A nanobody against an NTF2 family protein, substitution by substitution

A glutamate on a strand, keeping company with tyrosines and phenylalanines, was the most distinctive residue of this site. It belonged to the target, a nuclear transport factor 2 family protein from Acidobacteriota, and the binder was a nanobody that made most of its contacts through CDR3. Every structure here was computed, as was every verdict on whether binding rose, fell or held steady; nothing was measured.

The target sequence: MIRWPALAACVVLSAAPPAAVPPEAVVQKQVEAYNAHDLNAFAACYAPDIEFRTMAGAVNPEKGLAALKKGYGELFKAYPTLRVKILKRITQGAFVIDQEQAEGMGPKPITVTAIYEVSEGKIVRVWFIEG

The starting nanobody: EVQLVESGGGLVQPGGSLRLSCTTSTSISIFYAMGWYRQAPGKQRELVASITKDGSTNYADSMKGRFTISRDNARNTVFLEMNNLTTEDTAVYYCNADFRFFGRYDLDYWGQGTQVTVSS

The two are predicted to dock like this:
């Protein structure tokens, strides 16, 4: 009578999953593209179905890459000296929160807080809070 | 810098007509909406008419049927056609552009105003 030993496939896989692009790196790349007024590099940081939302959760009707490219292309033309600097940054999970200071849209700087949600190396949602 | 320049104001007799123009220094498609406001002496500034980038219009009730807002994207201009004017329409008329940019930059731009005077 042959006893089969239990095949204990002790596959101890301690390998971490492949490293994802950190959310902060994605958001930093879009800041650099913004300041270069490089529309294609800027848009490349965003998902095709990018949404802009209010803090109440309503979706801004201007959404997606086509709207983003048209709007930011016109913005960069209208304000050729427009630059943003990041005053403070918080990262947590898929989220990057930047307090931005924009200069070049008028005599005074504009302070805006942006909340970026990153998924699969792309920004999928943004919320803006005015200062 | 974005600039709004009004023109077409002036003196007109009661029952007359005027057309106001507001020309921008940039494409008017950058703005969420453009509109006309007015302020008579001793009164609050009030909406006259507005038009969104998708062409939707809004009129204050007392202006309906007499005033028409329109846009010409090729000339970066918004118009206000005013008909059947009365002395109560005497005011400074201001062009406004609502620069709502994905919620990131929520700014209002104002022109310097153009005087409309309706008198016999």
């Amino acid at each position: 009578m042959i006893r089969w030993p239990a095949l204990a496939a002790c596959v101890v896989l301690s390998a971490a999953p492949p490293a994802a692009v950190p959310p902060e790196a994605v958001v930093q790349k879009q800041v650099e593209a913004y300041n270069a007024h490089d529309l294609n590099a800027f848009a490349a940081c965003y998902a095709p179905d990018i949404e802009f939302r209010t803090m109440a959760g309503a979706v801004n009707p201007e959404k997606g890459l086509a709207a983003l490219k048209k709007g930011y292309g016109e913005l960069f033309k209208a304000y050729p000296t427009l630059r943003v600097k990041i005053l403070k940054r918080i990262t947590q999970g898929a989220f990057v929160i930047d307090q931005e200071q924009a200069e070049g849209m008028g005599p005074k700087p504009i302070t805006v807080t942006a909340i970026y949600e990153v998924s699969e190396g792309k920004i999928v949602r943004v919320w803006f809070i005015e200062g | 810098e974005v600039q709004l320049v009004e023109s077409g104001g002036g003196l007109v007799q009661p029952g007359g007509s005027l057309r106001l123009s507001c020309t921008t220094s940039t494409s008017i498609s950058i703005f969420y909406a453009m509109g006309w406001y007015r302020q008579a002496p001793g009164k609050q500034r009030e909406l006259v008419a507005s038009i969104t980038k998708d062409g939707s219009t809004n009129y204050a009730d007392s202006m309906k049927g007499r005033f028409t807002i329109s846009r010409d994207n090729a000339r970066n201009t918004v118009f206000l056609e005013m008909n059947n004017l009365t002395t109560e329409d005497t005011a400074v008329y201001y062009c406004n552009a609502d620069f709502r940019f994905f919620g990131r930059y929520d700014l209002d731009y104002w022109g310097q105003g153009t005087q409309v005077t309706v008198s016999s």

Residues are numbered sequentially along each chain, not by an antibody scheme. Each mutant was made from, and compared with, the best design so far, called the baseline.

The first mutant combined S29N in CDR1 with D106N in CDR3. S29 had hydrogen-bonded to target E74, while D106 lay against target E130, acid beside acid. The mutant was a better predicted binder and became the baseline. N29 only grazed E74, but N106 hydrogen-bonded to E130. Replacing charge repulsion with a hydrogen bond plausibly helped, though neither substitution was tested alone.

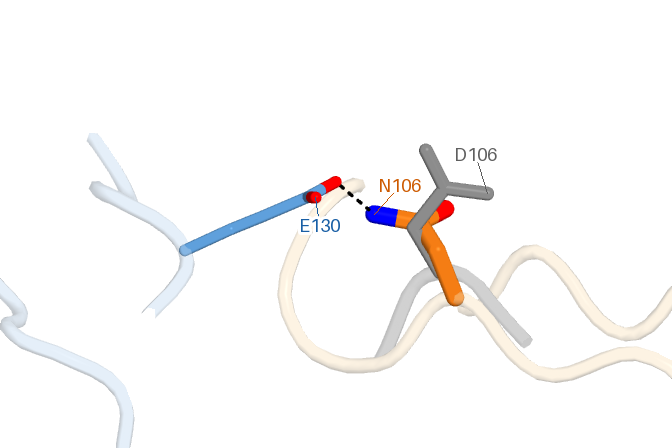
D106N beside E130, with the old side chain gray, the new one orange and target residues blue. Here and below, any dashes link polar atoms that lie close in one sampled model; a bond that most other predictions lack is treated as absent in the text.

F102R and L107F came next, both in CDR3. F102 had rested among target F52, E62, A67, G71 and Y72, and L107 against target I110. Predicted affinity was far lower, and the nanobody could not be placed with confidence. A charge in that largely nonpolar patch may have been costly, but so might the extra bulk at 107.

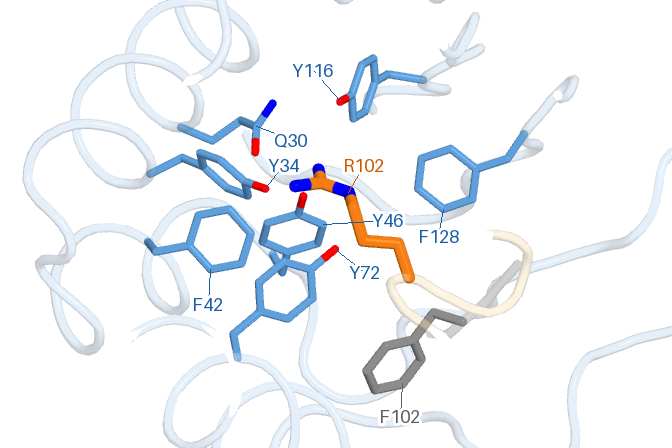
F102R overlaid on the baseline pose, near target Y34, F42, Y72 and F128.

Y105F removed the hydroxyl from a CDR3 tyrosine that hydrogen-bonded to target Y34 and leaned on target A102, M105 and V112. It scored below the baseline. The ring kept those nonpolar neighbors and added target I110, but the hydrogen bond vanished and the binder's R104 lost touch with Y34. Packing alone apparently could not replace the polar link.

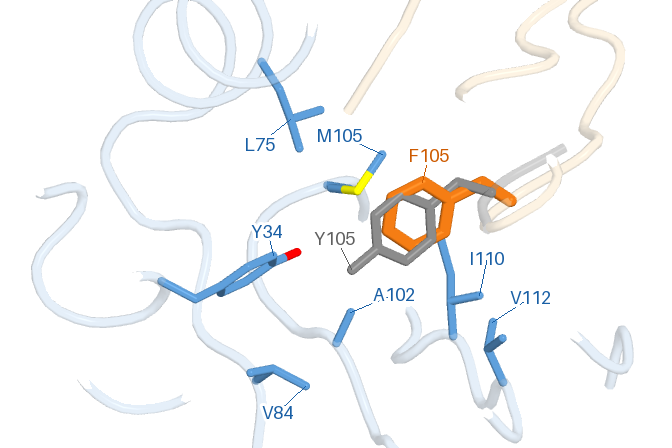
Y105F among target Y34, A102, M105, I110 and V112.

T26P in CDR1 was paired with F99G in CDR3. T26 had brushed target A78, and F99 had covered target L75, Y79 and M105. The calculation disfavored the pair. Proline settled against A78 and Y79, but glycine made no lasting contact, and the binder's V2, R104 and L107 lost packing while other contacts formed. Both substitutions alter backbone flexibility, so either could have shifted the loops.

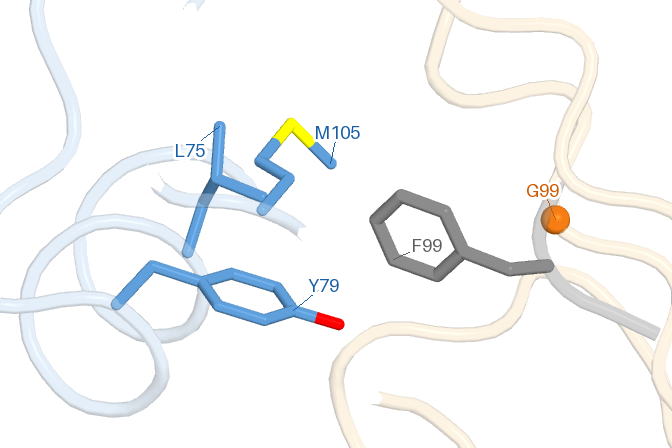
F99G with target L75, Y79 and M105.

R104D reversed a charge in CDR3. The arginine had formed a salt bridge with target E100, the glutamate among the aromatics, while hydrogen-bonding to target Y72 and lying against target Y34 and F128. The mutant was a far poorer predicted binder, with no reliable pose. Aspartate presumably lacked the reach for those contacts and brought negative charge toward E100.

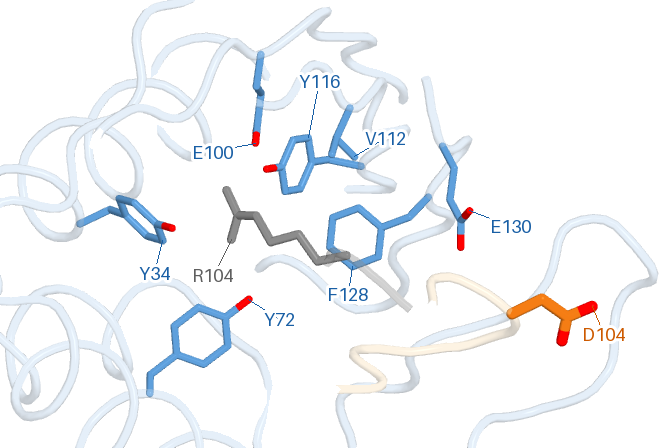
R104D overlaid on the baseline pose, with target Y34, Y72, E100 and F128.

F99L exchanged the ring touching target L75, Y79 and M105 for a smaller, branched side chain. This was predicted to stabilize the complex and was carried forward. Leucine made only light contact with Y79 and M105, while the binder's T26 now rested on target A78. The contacts did not readily explain the gain; perhaps leucine let the surrounding loops sit more comfortably.

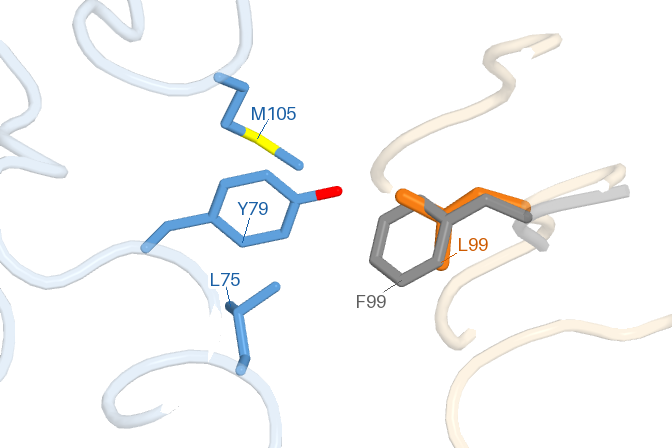
F99L with target L75, Y79 and M105.

Y109F altered a CDR3 tyrosine that lay against target Y79 and hydrogen-bonded to both that residue and the backbone of target M105. It scored far below the baseline. Phenylalanine merely skimmed M105, both hydrogen bonds were gone, and packing shifted at the binder's I30, F102, R104 and L107. The hydroxyl probably anchored this end of the loop.

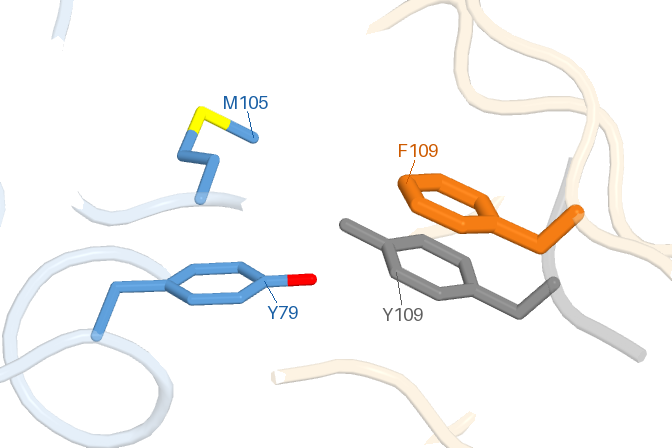
Y109F beside target Y79 and M105.

F102I was tried with N106K. F102 had contacted target F52, E62, G71 and Y72, and N106 had held its hydrogen bond to target E130. The pair was strongly disfavored by the calculation, and no dependable pose emerged. Lysine might have complemented E130, but either its length or the loss of the broad ring at 102 could have outweighed that.

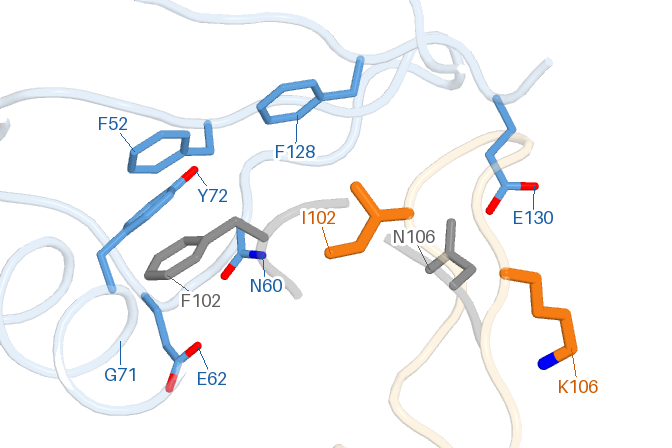
F102I and N106K overlaid on the baseline pose, with target F52, E62, Y72 and E130.

R104D returned, now on the baseline containing L99, where arginine still engaged target Y34, Y72, E100 and F128. Predicted affinity again fell steeply, leaving the binding mode uncertain. The change at 99 had evidently not made an acid near E100 acceptable.

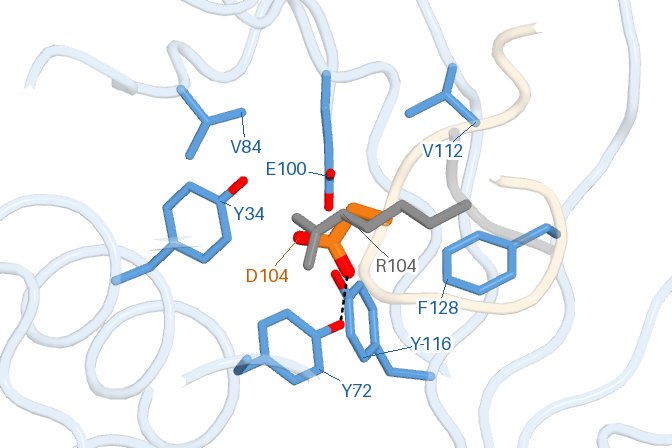
R104D with target Y34, Y72, E100 and F128.

R104Q and N106Y changed the binder's partners for target E100 and E130 together. They were predicted to destabilize the complex greatly, and no convincing arrangement was found. Glutamine can donate hydrogen bonds but cannot form a salt bridge, and tyrosine is much larger than asparagine. Either could have been responsible.

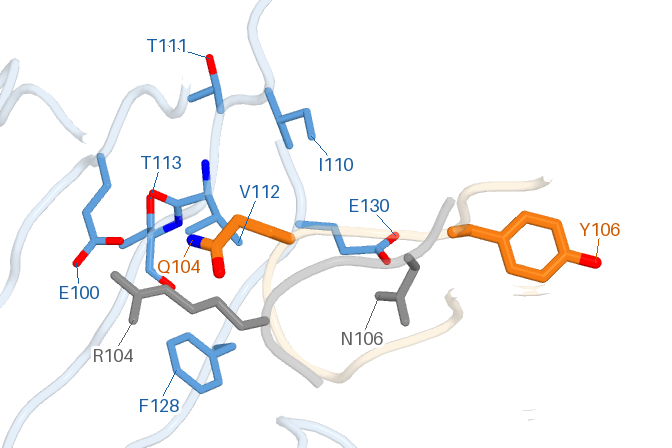
R104Q and N106Y overlaid on the baseline pose, with target E100, V112, F128 and E130.

G103W and R104I changed adjacent CDR3 residues. G103 had just reached target N60 and F128, next to the arginine that bridged to E100. This mutant was a much poorer predicted binder, without a trustworthy pose. Isoleucine offered no charge, and tryptophan may have crowded the loop or blocked a turn that glycine allowed.

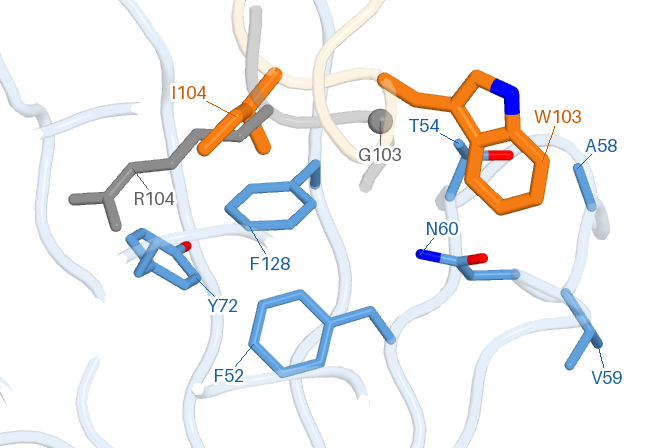
G103W and R104I near target F52, N60, Y72 and F128.

Y109W put a larger aromatic in place of the tyrosine bonded to target Y79 and the M105 backbone. Predicted affinity was lower. Tryptophan touched both only faintly and kept neither hydrogen bond, although the binder's R104 gained one to target Y116. Together with Y109F, this suggested that the position needed a well-placed hydroxyl as well as a ring.

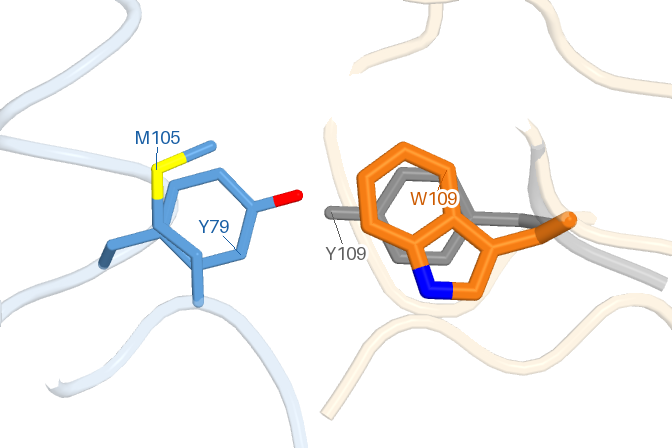
Y109W beside target Y79 and M105.

N106W replaced the small amide hydrogen-bonded to target E130. It scored far below the baseline, and its placement on the target was unresolved. Like lysine and tyrosine before it, tryptophan may have been too large here, and this time no second substitution clouded the result.

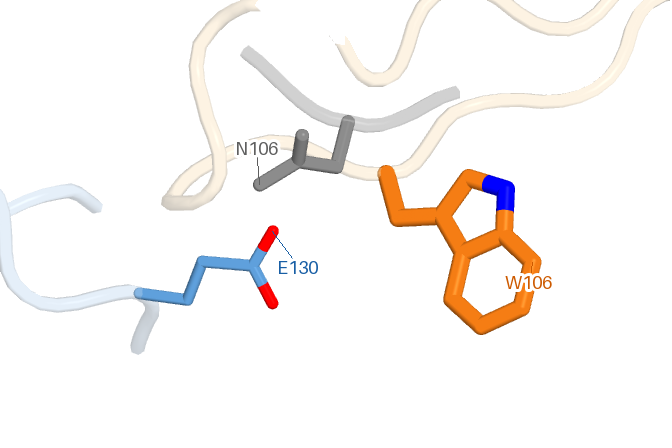
N106W overlaid on the baseline pose, beside target E130.

F101K and Y105M removed two CDR3 rings. F101 had lain across helical target residues G71, Y72 and L75, while Y105 bonded to target Y34 and touched target L75, A102, M105 and I110. The calculation heavily disfavored the combination and gave no firm pose. Lysine likely suited the nonpolar helix face badly, and methionine had no hydroxyl for Y34.

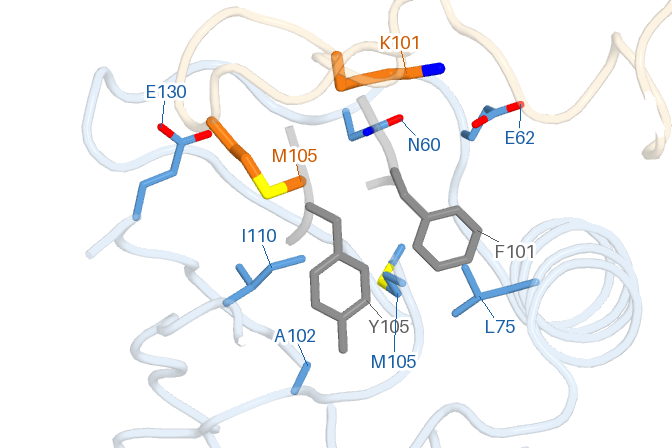
F101K and Y105M overlaid on the baseline pose, with target E62, L75, A102 and M105.

F101W and Y105F kept both positions aromatic, changing the ring on the target helix and the one bonded to target Y34. Predicted affinity was much lower, again with no settled pose. Y105F alone had been disfavored less severely on an earlier baseline, so the larger ring at 101 may have added a steric cost.

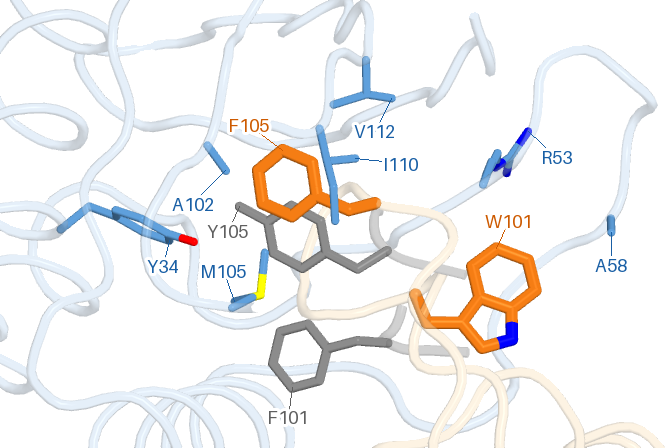
F101W and Y105F with target Y34, A102, M105 and V112.

D98E lengthened an acidic CDR3 side chain that had no persistent contact with the target. The mutant scored above the baseline and replaced it. Glutamate made no persistent contact either, so the interface offered no explanation, though an effect on loop shape was possible.

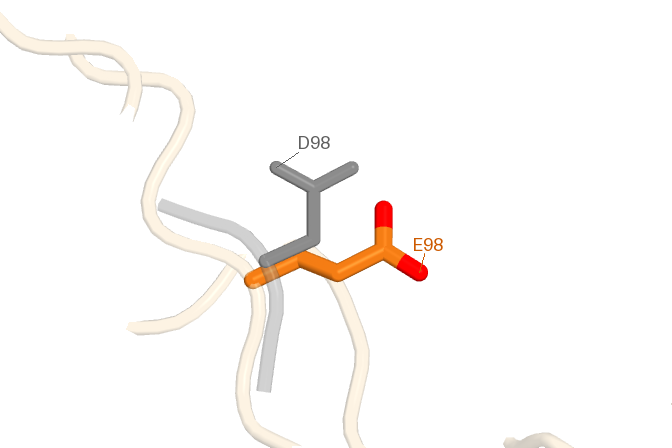
D98E, with no target residue close enough to be drawn.

R104I, now by itself, put a branched hydrophobe in place of the arginine contacting target Y34, Y72, E100 and F128. It was predicted to destabilize the complex severely and yielded no credible pose. Despite the aromatic surroundings, a nonpolar side chain seemed insufficient, probably because it left E100 and Y72 without their polar partner.

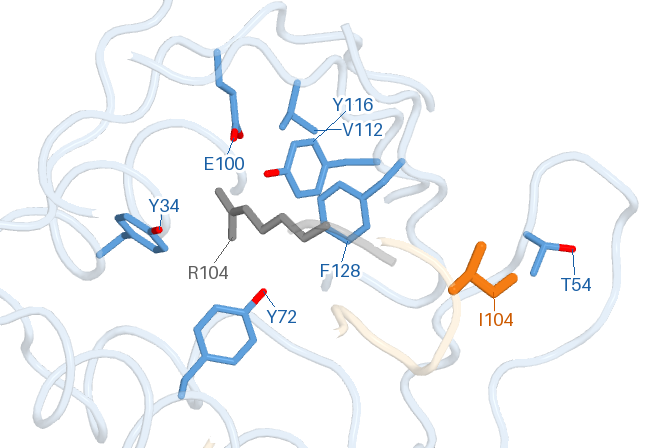
R104I overlaid on the baseline pose, with target Y34, Y72, E100 and F128.

The best design overall carried S29N, D98E, F99L and D106N. It was a far better predicted binder than the starting nanobody, with a confidently modelled interface.

Its sequence: EVQLVESGGGLVQPGGSLRLSCTTSTSINIFYAMGWYRQAPGKQRELVASITKDGSTNYADSMKGRFTISRDNARNTVFLEMNNLTTEDTAVYYCNAELRFFGRYNLDYWGQGTQVTVSS

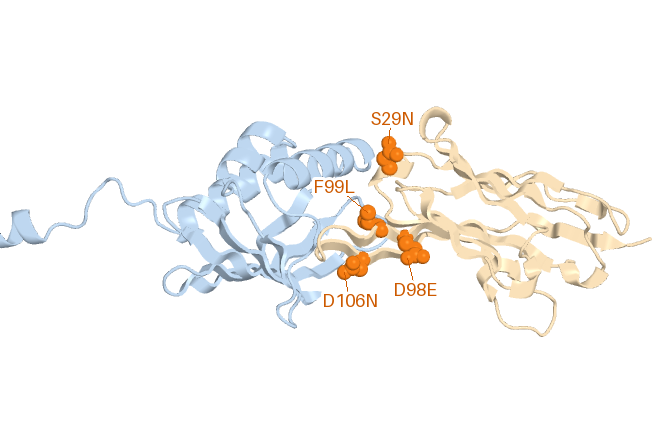
The final complex, with the target pale blue, the binder pale orange and side chains that differ from the start as orange spheres.

For this target, the predictions favored a CDR3 that combined aromatic packing with well-placed polar groups. They favored arginine at binder position 104, long and positive enough to pair with target E100, and tyrosines at 105 and 109, with hydroxyls reaching target Y34, Y79 and the M105 backbone. The binder's F101 and F102 covered the helix around target G71 and Y72, with I30 on the same helix and L107 on target M105 and I110, although 101, 102 and 107 were only ever changed alongside another position.

The calculation also preferred leucine to phenylalanine at binder position 99, glutamate to aspartate at 98, and apparently a small neutral amide at 106, facing target E130. The things to avoid, by these predictions, were an acidic or uncharged residue at 104, a bulky one at 106, and the loss of either tyrosine hydroxyl.